Researcher: The target is a STAS domain-containing protein from Nonomuraea: MDALTLTTRERDGTATVSVAGEIDIATIGQLRRYVLEIVAGGVRRVVLDMTKVSFIDAAGLGAMVGLATLAAQRGVALVLGEVSAAVTRLVEVTGLGDRFAVQTG

The starting binder is a nanobody, numbered sequentially along its chain: EVQLQESGGGLVQAGGSLRLSCAASGRTSSIAHLGWFRQAPGKEREFVAEINLIGGRTYYADSVKGRFTISRDNAKNTVYLQMNSLKPEDTAVYYCAALTSGLFGTIYWGQGTQVTVSS

Here is the predicted structure of the unmutated complex.
């Protein structure tokens, strides 16, 4: 049983999506469909507020990276906003974040 | 790291025009969006205009549509804000902002330039 709650605020072409609950193979489809409908609506940017994400696995994070690529192809920036400890830990462990951007150039 | 340098602010009479510039330096190849925000005394910072550097699509706040134009010089990583028909309510500190590409994209801010529109 998946437990994912999604709500949206829009201002000035930015859609902020509050993501609450668990992100895994069972719920990522719901997140993907929700975000892609917003992208189709022509916003300039989607910010994922993940402060209420209680669990995320590597498959979920990877799917979100892929979703950001799809959004960018449509001219929409999909980015992470503030994140929970669970998300922070996974990003650090997997090494997928831009926060590890090259320091050596 | 991305560094942003604004210029072109100043004092102008209502109905007048002003052109702001923002030059980006550092790791500029990662920048996907460049834009302008403004903050009036006692108010929250608000969006003004943005350009997507891939494809050149532009976006404007409703309060500035038809009066402000954002444009870019691709060769120099510079973005401009042409502000026409200025009103006293446009008075604010104008900040350049850059959003880097990808899910983990970061917003970089300039130091701001003051625009004052007298009646």
């Amino acid at each position: 049983m998946d437990a994912l709650t999604l709500t949206t605020r829009e201002r000035d072409g930015t859609a902020t999506v509050s993501v609450a609950g668990e992100i895994d193979i069972a719920t990522i489809g719901q997140l993907r469909r929700y975000v892609l409908e917003i992208v189709a609506g022509g916003v300039r940017r989607v910010v994922l507020d993940m402060t209420k994400v209680s669990f995320i696995d590597a498959a979920g994070l990877g799917a979100m990276v892929g979703l950001a690529t799809l959004a960018a192809q449509r001219g929409v920036a999909l980015v992470l906003g503030e994140v929970s400890a669970a998300v922070t830990r996974l990003v650090e462990v997997t090494g997928l974040g831009d926060r590890f951007a090259v320091q050596t150039g | 790291e991305v560094q942003l340098q604004e210029s072109g602010g100043g004092l102008v009479q209502a109905g007048g025009s002003l052109r702001l510039s923002c030059a980006a330096s550092g790791r500029t190849s990662s920048i996907a969006h460049l834009g302008w925000f403004r903050q009036a005394p006692g108010k929250e910072r608000e969006f003004v205009a943005e350009i997507n550097l891939i494809g050149g699509r532009t976006y404007y706040a409703d309060s500035v549509k038809g009066r402000f134009t954002i444009s870019r010089d691709n060769a120099k990583n510079t973005v401009y804000l042409q502000m026409n028909s200025l009103k006293p309510e446009d008075t604010a500190v104008y900040y350049c902002a850059a959003l880097t590409s990808g899910l983990f994209g970061t917003i970089y801010w300039g130091q701001g330039t003051q625009v004052t529109v007298s009646s």

How does it sit?

Modeller: Every structure and binding outcome here is computed, not measured. In CDR3, Leu103 nestles among target Met64, Val65, Ala68 and strand residues Leu78 to Leu80, making a backbone-to-backbone hydrogen bond with Leu80. Binder Phe104 meets target Leu80, Val91 and Leu96, and binder Leu99 rests on target Val79. Binder Phe47, Glu50 and Tyr59 gather around target Arg44, with Glu50 forming a salt bridge. Binder His33, Glu44 and Asn52 engage target Ala77, Arg11 and Gly75, respectively.

Researcher: Up, down or flat: how does p.Ser29Phe + p.Gly55Ala + p.Arg57Lys affect binding?

Modeller: Predicted up, making this the current lead. Binder position 57 trades a faint contact with target Gly42 for faint ones with Arg74 and Gly75. Target Gly75 also gains a graze from Ala55, packing from Asn52 and a hydrogen bond from Tyr59 to its backbone. Binder position 29 still lacks a steady partner. CDR2 may sit better, though no single mutation can be credited.

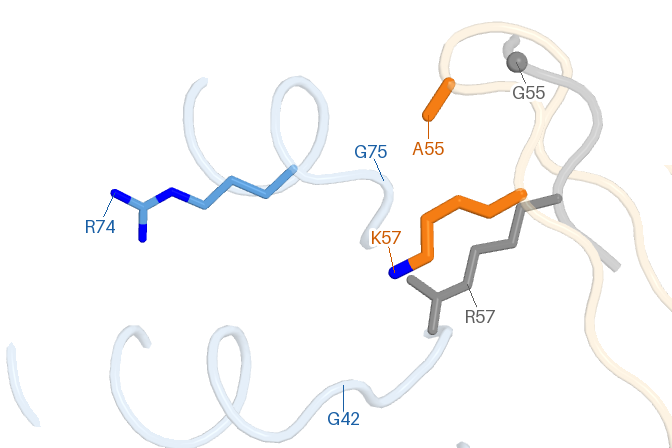
Mutations p.Arg57Lys + p.Gly55Ala, old side chains gray and new orange, with target Gly42, Arg74 and Gly75 in blue. These views use one predicted model apiece and draw its polar contacts as dashes; a bond that most other predictions lack is treated as absent in the text.

Researcher: Up, down or flat: binding after p.Leu103Phe + p.Phe104Leu?

Modeller: Far down in the prediction, with no reliable pose. In the current lead both residues fit against hydrophobic target side chains. Swapping them preserves their greasiness, so shape probably matters too.

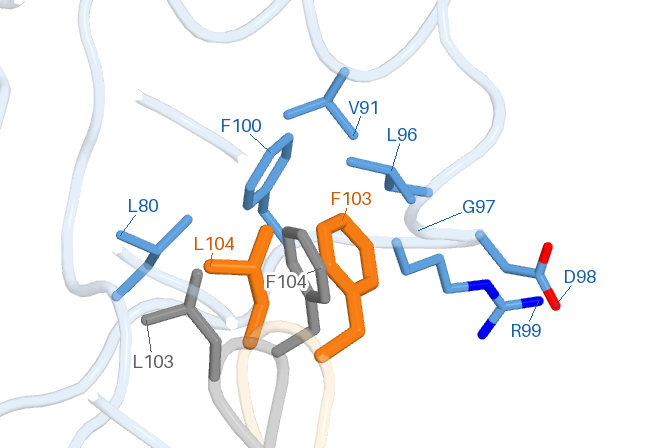
Mutations p.Leu103Phe + p.Phe104Leu, overlaid on the earlier pose, with target Leu80, Val91 and Leu96.

Researcher: Would p.Leu99Phe + p.Gly102Leu + p.Ile107Leu help or hurt the interaction?

Modeller: Hurt badly, as modelled. Binder Leu99 lay against target Arg45 and Val79, Gly102 skimmed target Ala68, Leu78 and Val79, and Ile107 grazed target Arg45. Added bulk may crowd the strand, but the variant cannot be placed confidently.

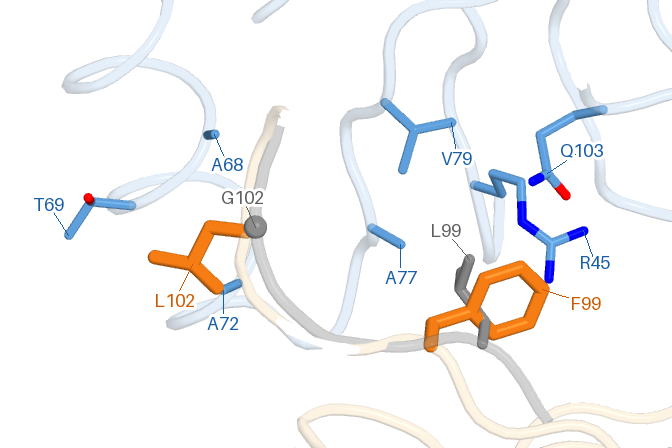
Mutations p.Leu99Phe + p.Gly102Leu with target Arg45, Ala68 and Val79.

Researcher: Does p.Lys57Tyr + p.Ile107Val send binding up, down or neither?

Modeller: Predicted down. Binder Lys57 only brushed target Arg74 and Gly75, as Ile107 did target Arg45. With no trustworthy new pose, those light contacts don't explain the loss.

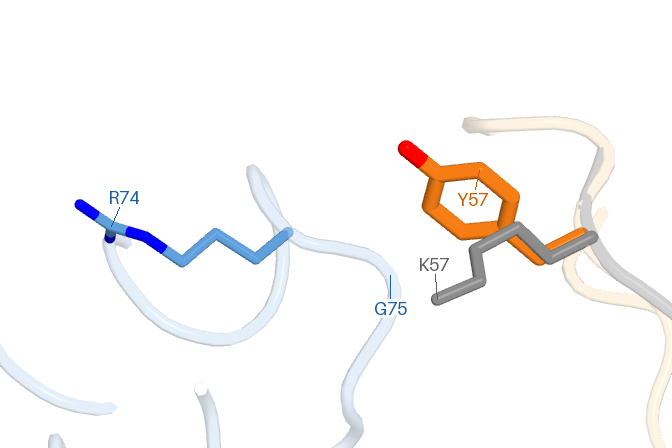
Mutation p.Lys57Tyr with target Arg74 and Gly75.

Researcher: Binding after p.His33Met + p.Gly102Phe: up, down or flat?

Modeller: Computed to fall sharply, with the placement uncertain. Binder His33 leaned on target Ala77, and Gly102 lay beside the same strand. A ring may not fit where glycine did, though methionine could also contribute.

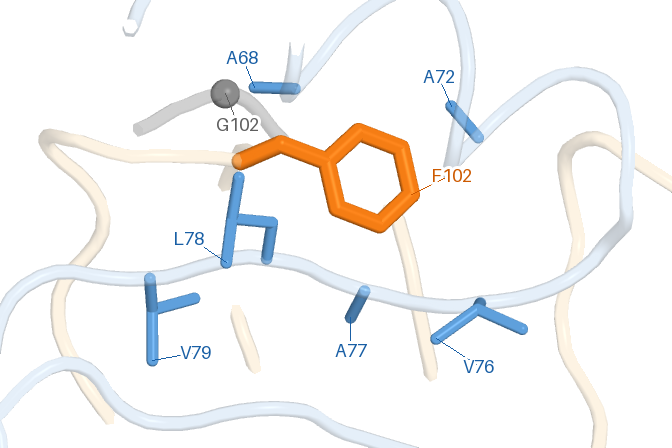
Mutation p.Gly102Phe with target Ala68, Leu78 and Val79.

Researcher: Would p.Glu50Gln + p.Tyr59Glu help or hurt?

Modeller: It is predicted to hurt greatly, and no dependable pose emerges. Binder Glu50 formed salt bridges with target Arg44 and Arg45, while Tyr59 covered Arg44 and hydrogen-bonded to the target's Gly75 backbone. A carboxylate at 59 apparently cannot replace the original charge and ring.

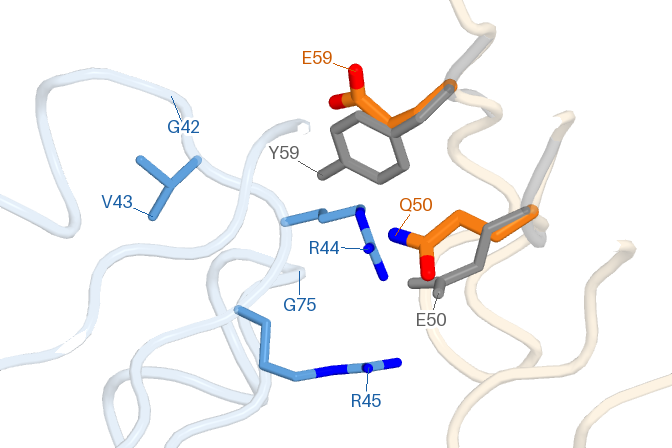
Mutations p.Glu50Gln + p.Tyr59Glu, overlaid on the earlier pose, with target Arg44, Arg45 and Gly75.

Researcher: Up, down or flat: what does p.Leu103Met + p.Phe104Leu do to binding?

Modeller: Far down, by prediction, without a settled pose. Flexible methionine and a smaller leucine may fill the hydrophobic patch around target Leu80 less well than the original branched chain and ring.

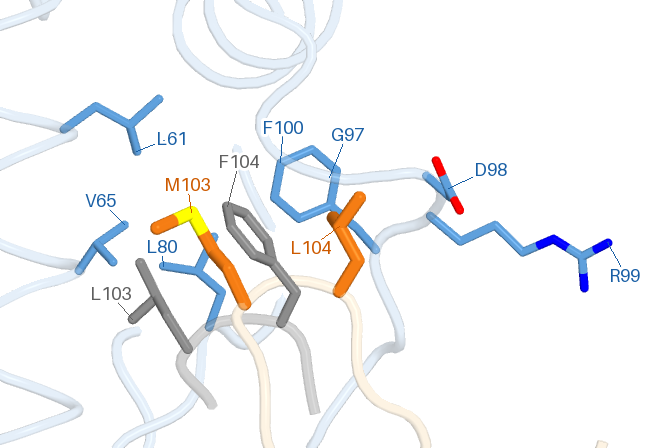
Mutations p.Leu103Met + p.Phe104Leu, overlaid on the earlier pose, with target Val65, Leu80 and Phe100.

Researcher: Up, down or flat after p.His33Gln + p.Ser101Leu?

Modeller: Predicted binding goes far up, and this becomes the current lead. Binder Gln33 keeps histidine's packing against target Ala77 and adds hydrogen bonds to target Arg45 and the Arg44 backbone. Its flexible amide can both donate and accept, which suits this polar spot. Binder position 101 has no steady contact before or after, so glutamine seems the likelier cause, though this step doesn't isolate it.

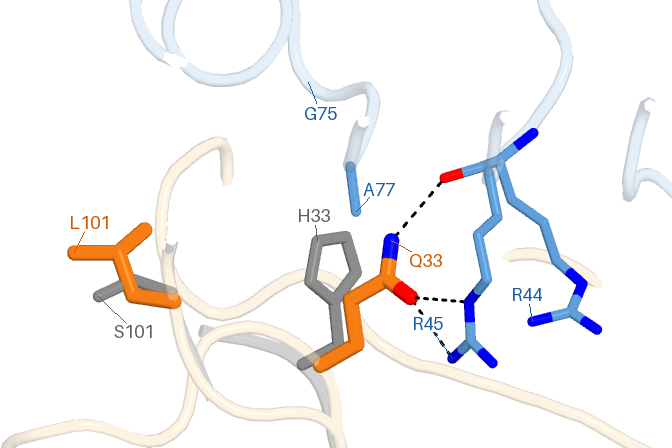
Mutations p.His33Gln + p.Ser101Leu with target Arg44, Arg45 and Ala77.

Researcher: Would p.Gln33Pro + p.Thr100Lys help or hurt?

Modeller: Hurt severely, in the model, leaving the pose unresolved. Proline cannot make Gln33's hydrogen bonds and restricts the backbone. Binder Thr100 had no steady partner, but lysine might be unwelcome near an arginine-rich surface.

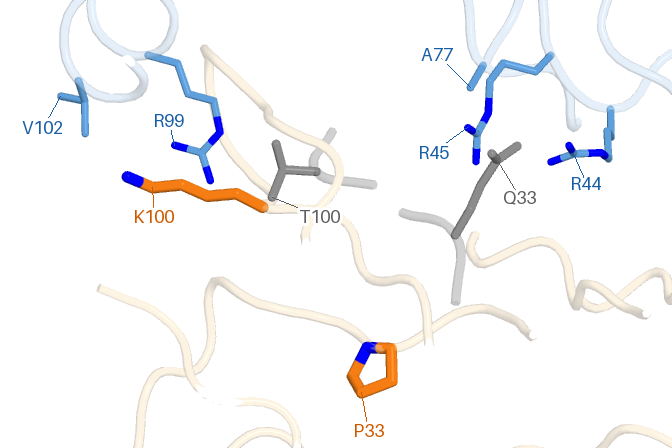
Mutations p.Gln33Pro + p.Thr100Lys, overlaid on the earlier pose, with target Arg44, Arg45 and Arg99.

Researcher: How does p.Ser30Gly + p.Phe104Tyr affect binding: up, down or flat?

Modeller: Predicted far down. Binder Phe104 pressed against target Leu80, Val91, Leu96, Gly97 and Phe100; tyrosine merely skims target Leu80, Gly81, Val83 and Phe100. The pose shifts: binder Leu103 trades target Val79 for Phe100, and binder Lys57 loses a hydrogen bond to the target's Arg74 backbone. Position 30 stays off the interface, so I suspect the cost of burying a hydroxyl.

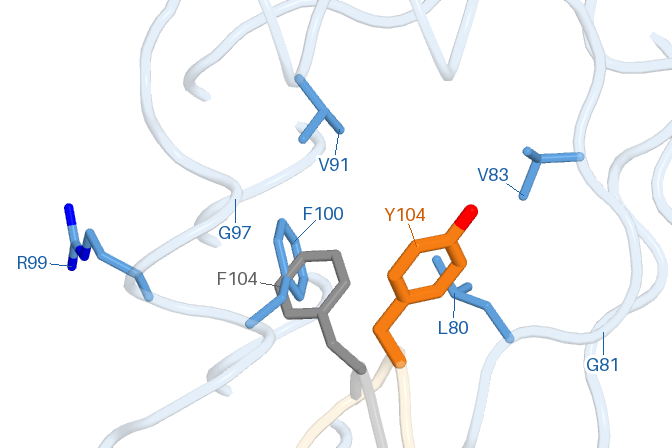
Mutation p.Phe104Tyr with target Leu80, Val91 and Phe100.

Researcher: Up, down or flat: binding after p.Ile54Lys + p.Gly105Ser?

Modeller: Steeply down, as computed. Binder position 54 still grazes target Ala72, now also Gln73, and 105 still grazes target Val79. Binder Leu99 loses its Val79 packing and Lys57 its Arg74 bond, although Tyr59 gains a hydrogen bond to the target's Val43 backbone. Serine may disturb CDR3, or lysine may suit Ala72 poorly.

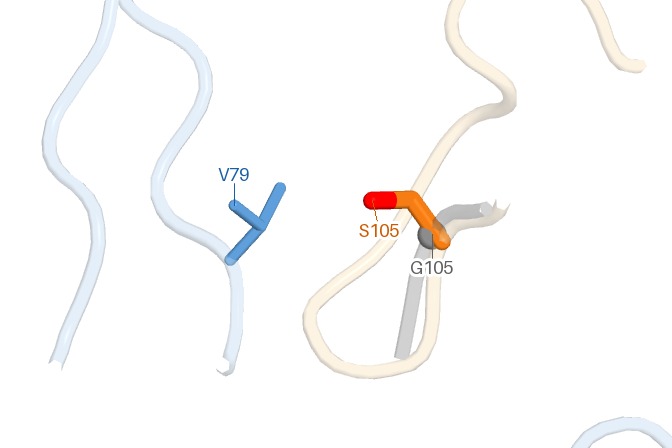
Mutation p.Gly105Ser with target Val79.

Researcher: Would p.Gly56Asp + p.Ile107Glu help or hurt?

Modeller: Help, the prediction says, and both join the current lead. Where Ile107 only brushed target Arg45, Glu107 forms a salt bridge, a plausible source of the gain. Binder position 56 still has no steady contact, but Ile54 now settles against target Ala72, so Asp56 may act indirectly. The Lys57 bond to target Arg74 disappears here too, suggesting it is dispensable.

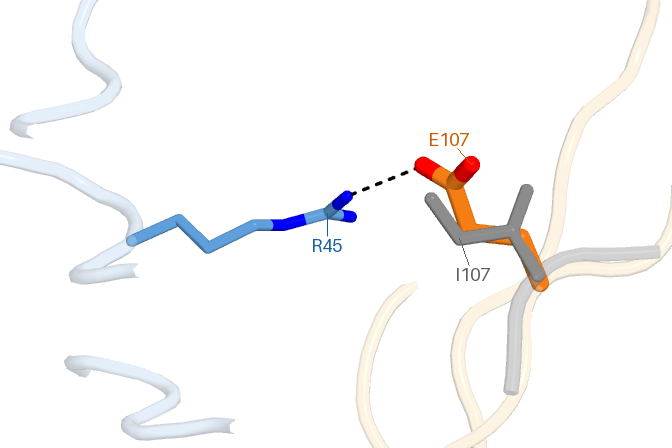
Mutation p.Ile107Glu with target Arg45.

Researcher: Up, down or flat: how does p.Leu99Pro + p.Phe104Pro affect binding?

Modeller: Far down in the model, with no credible placement. Binder Leu99 covered target Arg45 and Val79, and Phe104 filled the hydrophobic patch. Prolines probably sacrifice that packing and distort CDR3.

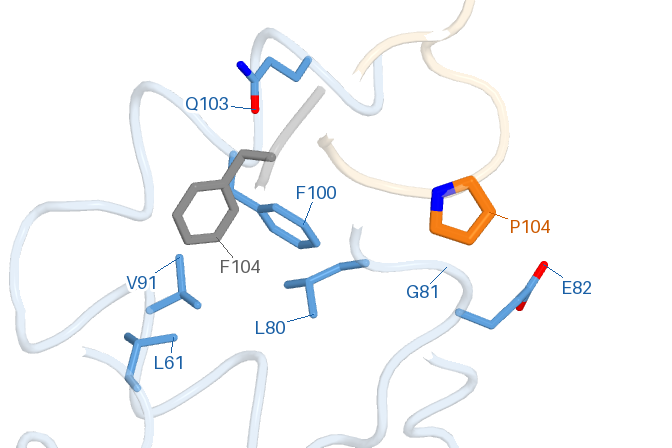
Mutation p.Phe104Pro, overlaid on the earlier pose, with target Leu80, Val91 and Phe100.

Researcher: Binding after p.Ile54Met + p.Gly102Phe: up, down or flat?

Modeller: Expected to drop heavily. Binder Met54 retains the packing against target Ala72. Phe102 grazes target Val79 and Phe100, where glycine grazed Leu78 and Val79, and binder Leu103 loses its hold on target Ala68, Leu78 and Val79. Bulk at 102 seems to dislodge its neighbour, consistent with both earlier steps that enlarged it.

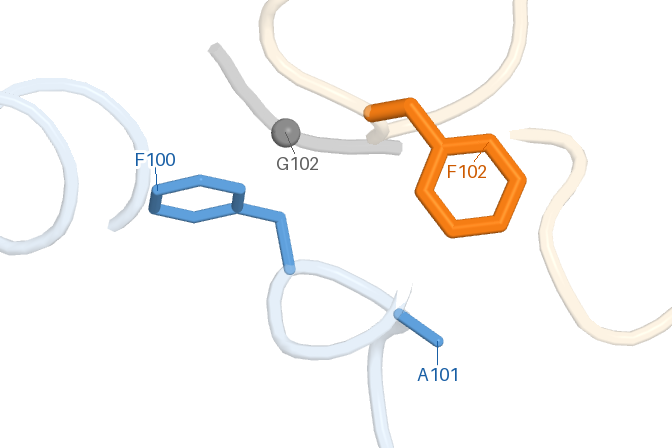
Mutation p.Gly102Phe, the old binder overlaid on the new pose, with target Phe100 and Ala101.

Researcher: Would p.Leu103Ala + p.Phe104Val help or hurt?

Modeller: Hurt greatly, by prediction. Both positions lose their hydrophobic packing, and the backbone bond from binder 103 moves from target Leu80 to Gly97. In the shifted pose, binder Leu101 meets target Ala101 while binder Thr106 leaves target Gln103. These side chains look too small to anchor the loop.

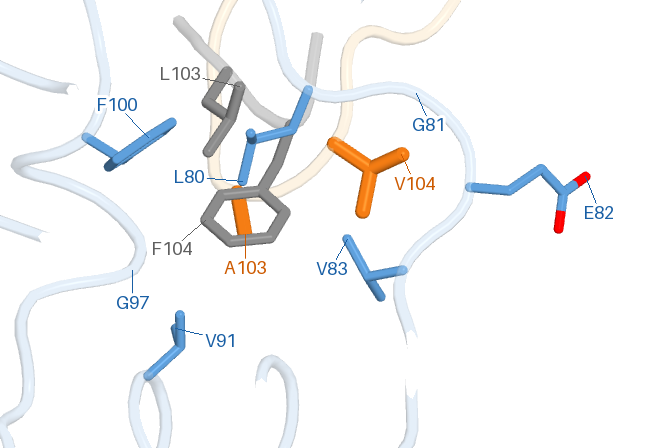
Mutations p.Leu103Ala + p.Phe104Val, the old binder overlaid on the new pose, with target Leu80, Val91 and Gly97.

Researcher: Does p.Asn52Gln + p.Ile54Leu + p.Thr106Val move binding up, down or neither?

Modeller: Predicted down. Binder Gln52 keeps the contacts with target Gly75 and adds a hydrogen bond to the target's Arg44 backbone, while Leu54 still meets target Ala72. Val106, however, loses threonine's contact with target Gln103, which may outweigh the extra bond.

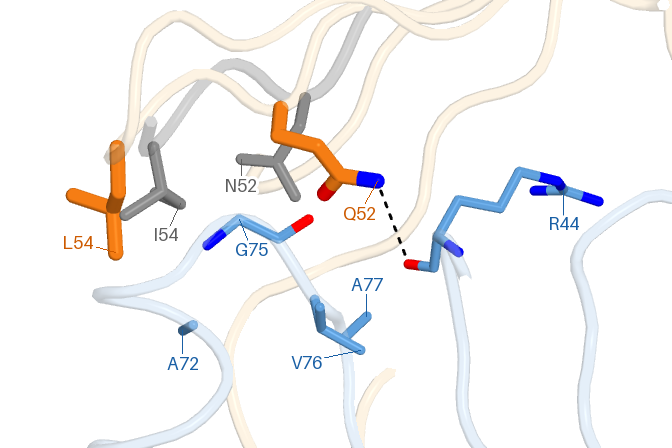
Mutations p.Asn52Gln + p.Ile54Leu with target Arg44, Ala72 and Gly75.

Researcher: Which design comes out best?

Modeller: The one carrying p.Ser29Phe + p.His33Gln + p.Gly55Ala + p.Gly56Asp + p.Arg57Lys + p.Ser101Leu + p.Ile107Glu. It is predicted to bind far better than the start, with a confidently modelled interface: EVQLQESGGGLVQAGGSLRLSCAASGRTFSIAQLGWFRQAPGKEREFVAEINLIADKTYYADSVKGRFTISRDNAKNTVYLQMNSLKPEDTAVYYCAALTLGLFGTEYWGQGTQVTVSS

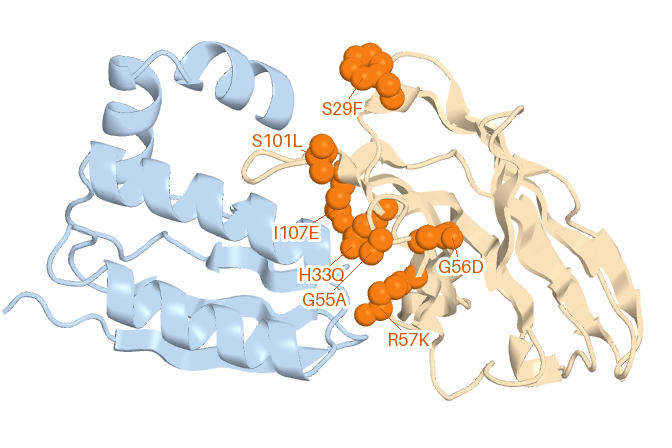
The final complex, target pale blue and binder pale orange, with side chains that differ from the start as orange spheres.

Researcher: What does this target want from a binder?

Modeller: The predictions favor a closely fitted hydrophobic anchor: binder Leu103 and Phe104 around target Leu80, supported by Leu99 and a small Gly102. Around target Arg44 and Arg45, they favor acids at binder 50 and 107, a hydrogen-bonding amide at 33, and keeping the aromatics at 47 and 59. Binder Asn52 and Ile54 hold target Gly75 and Ala72. They disfavor swapping or shrinking the anchor, a hydroxyl at 104, bulk at 102, proline at contact positions, and moving the charge from 50 to 59. Since the mutations came in groups, each single-position preference remains an inference.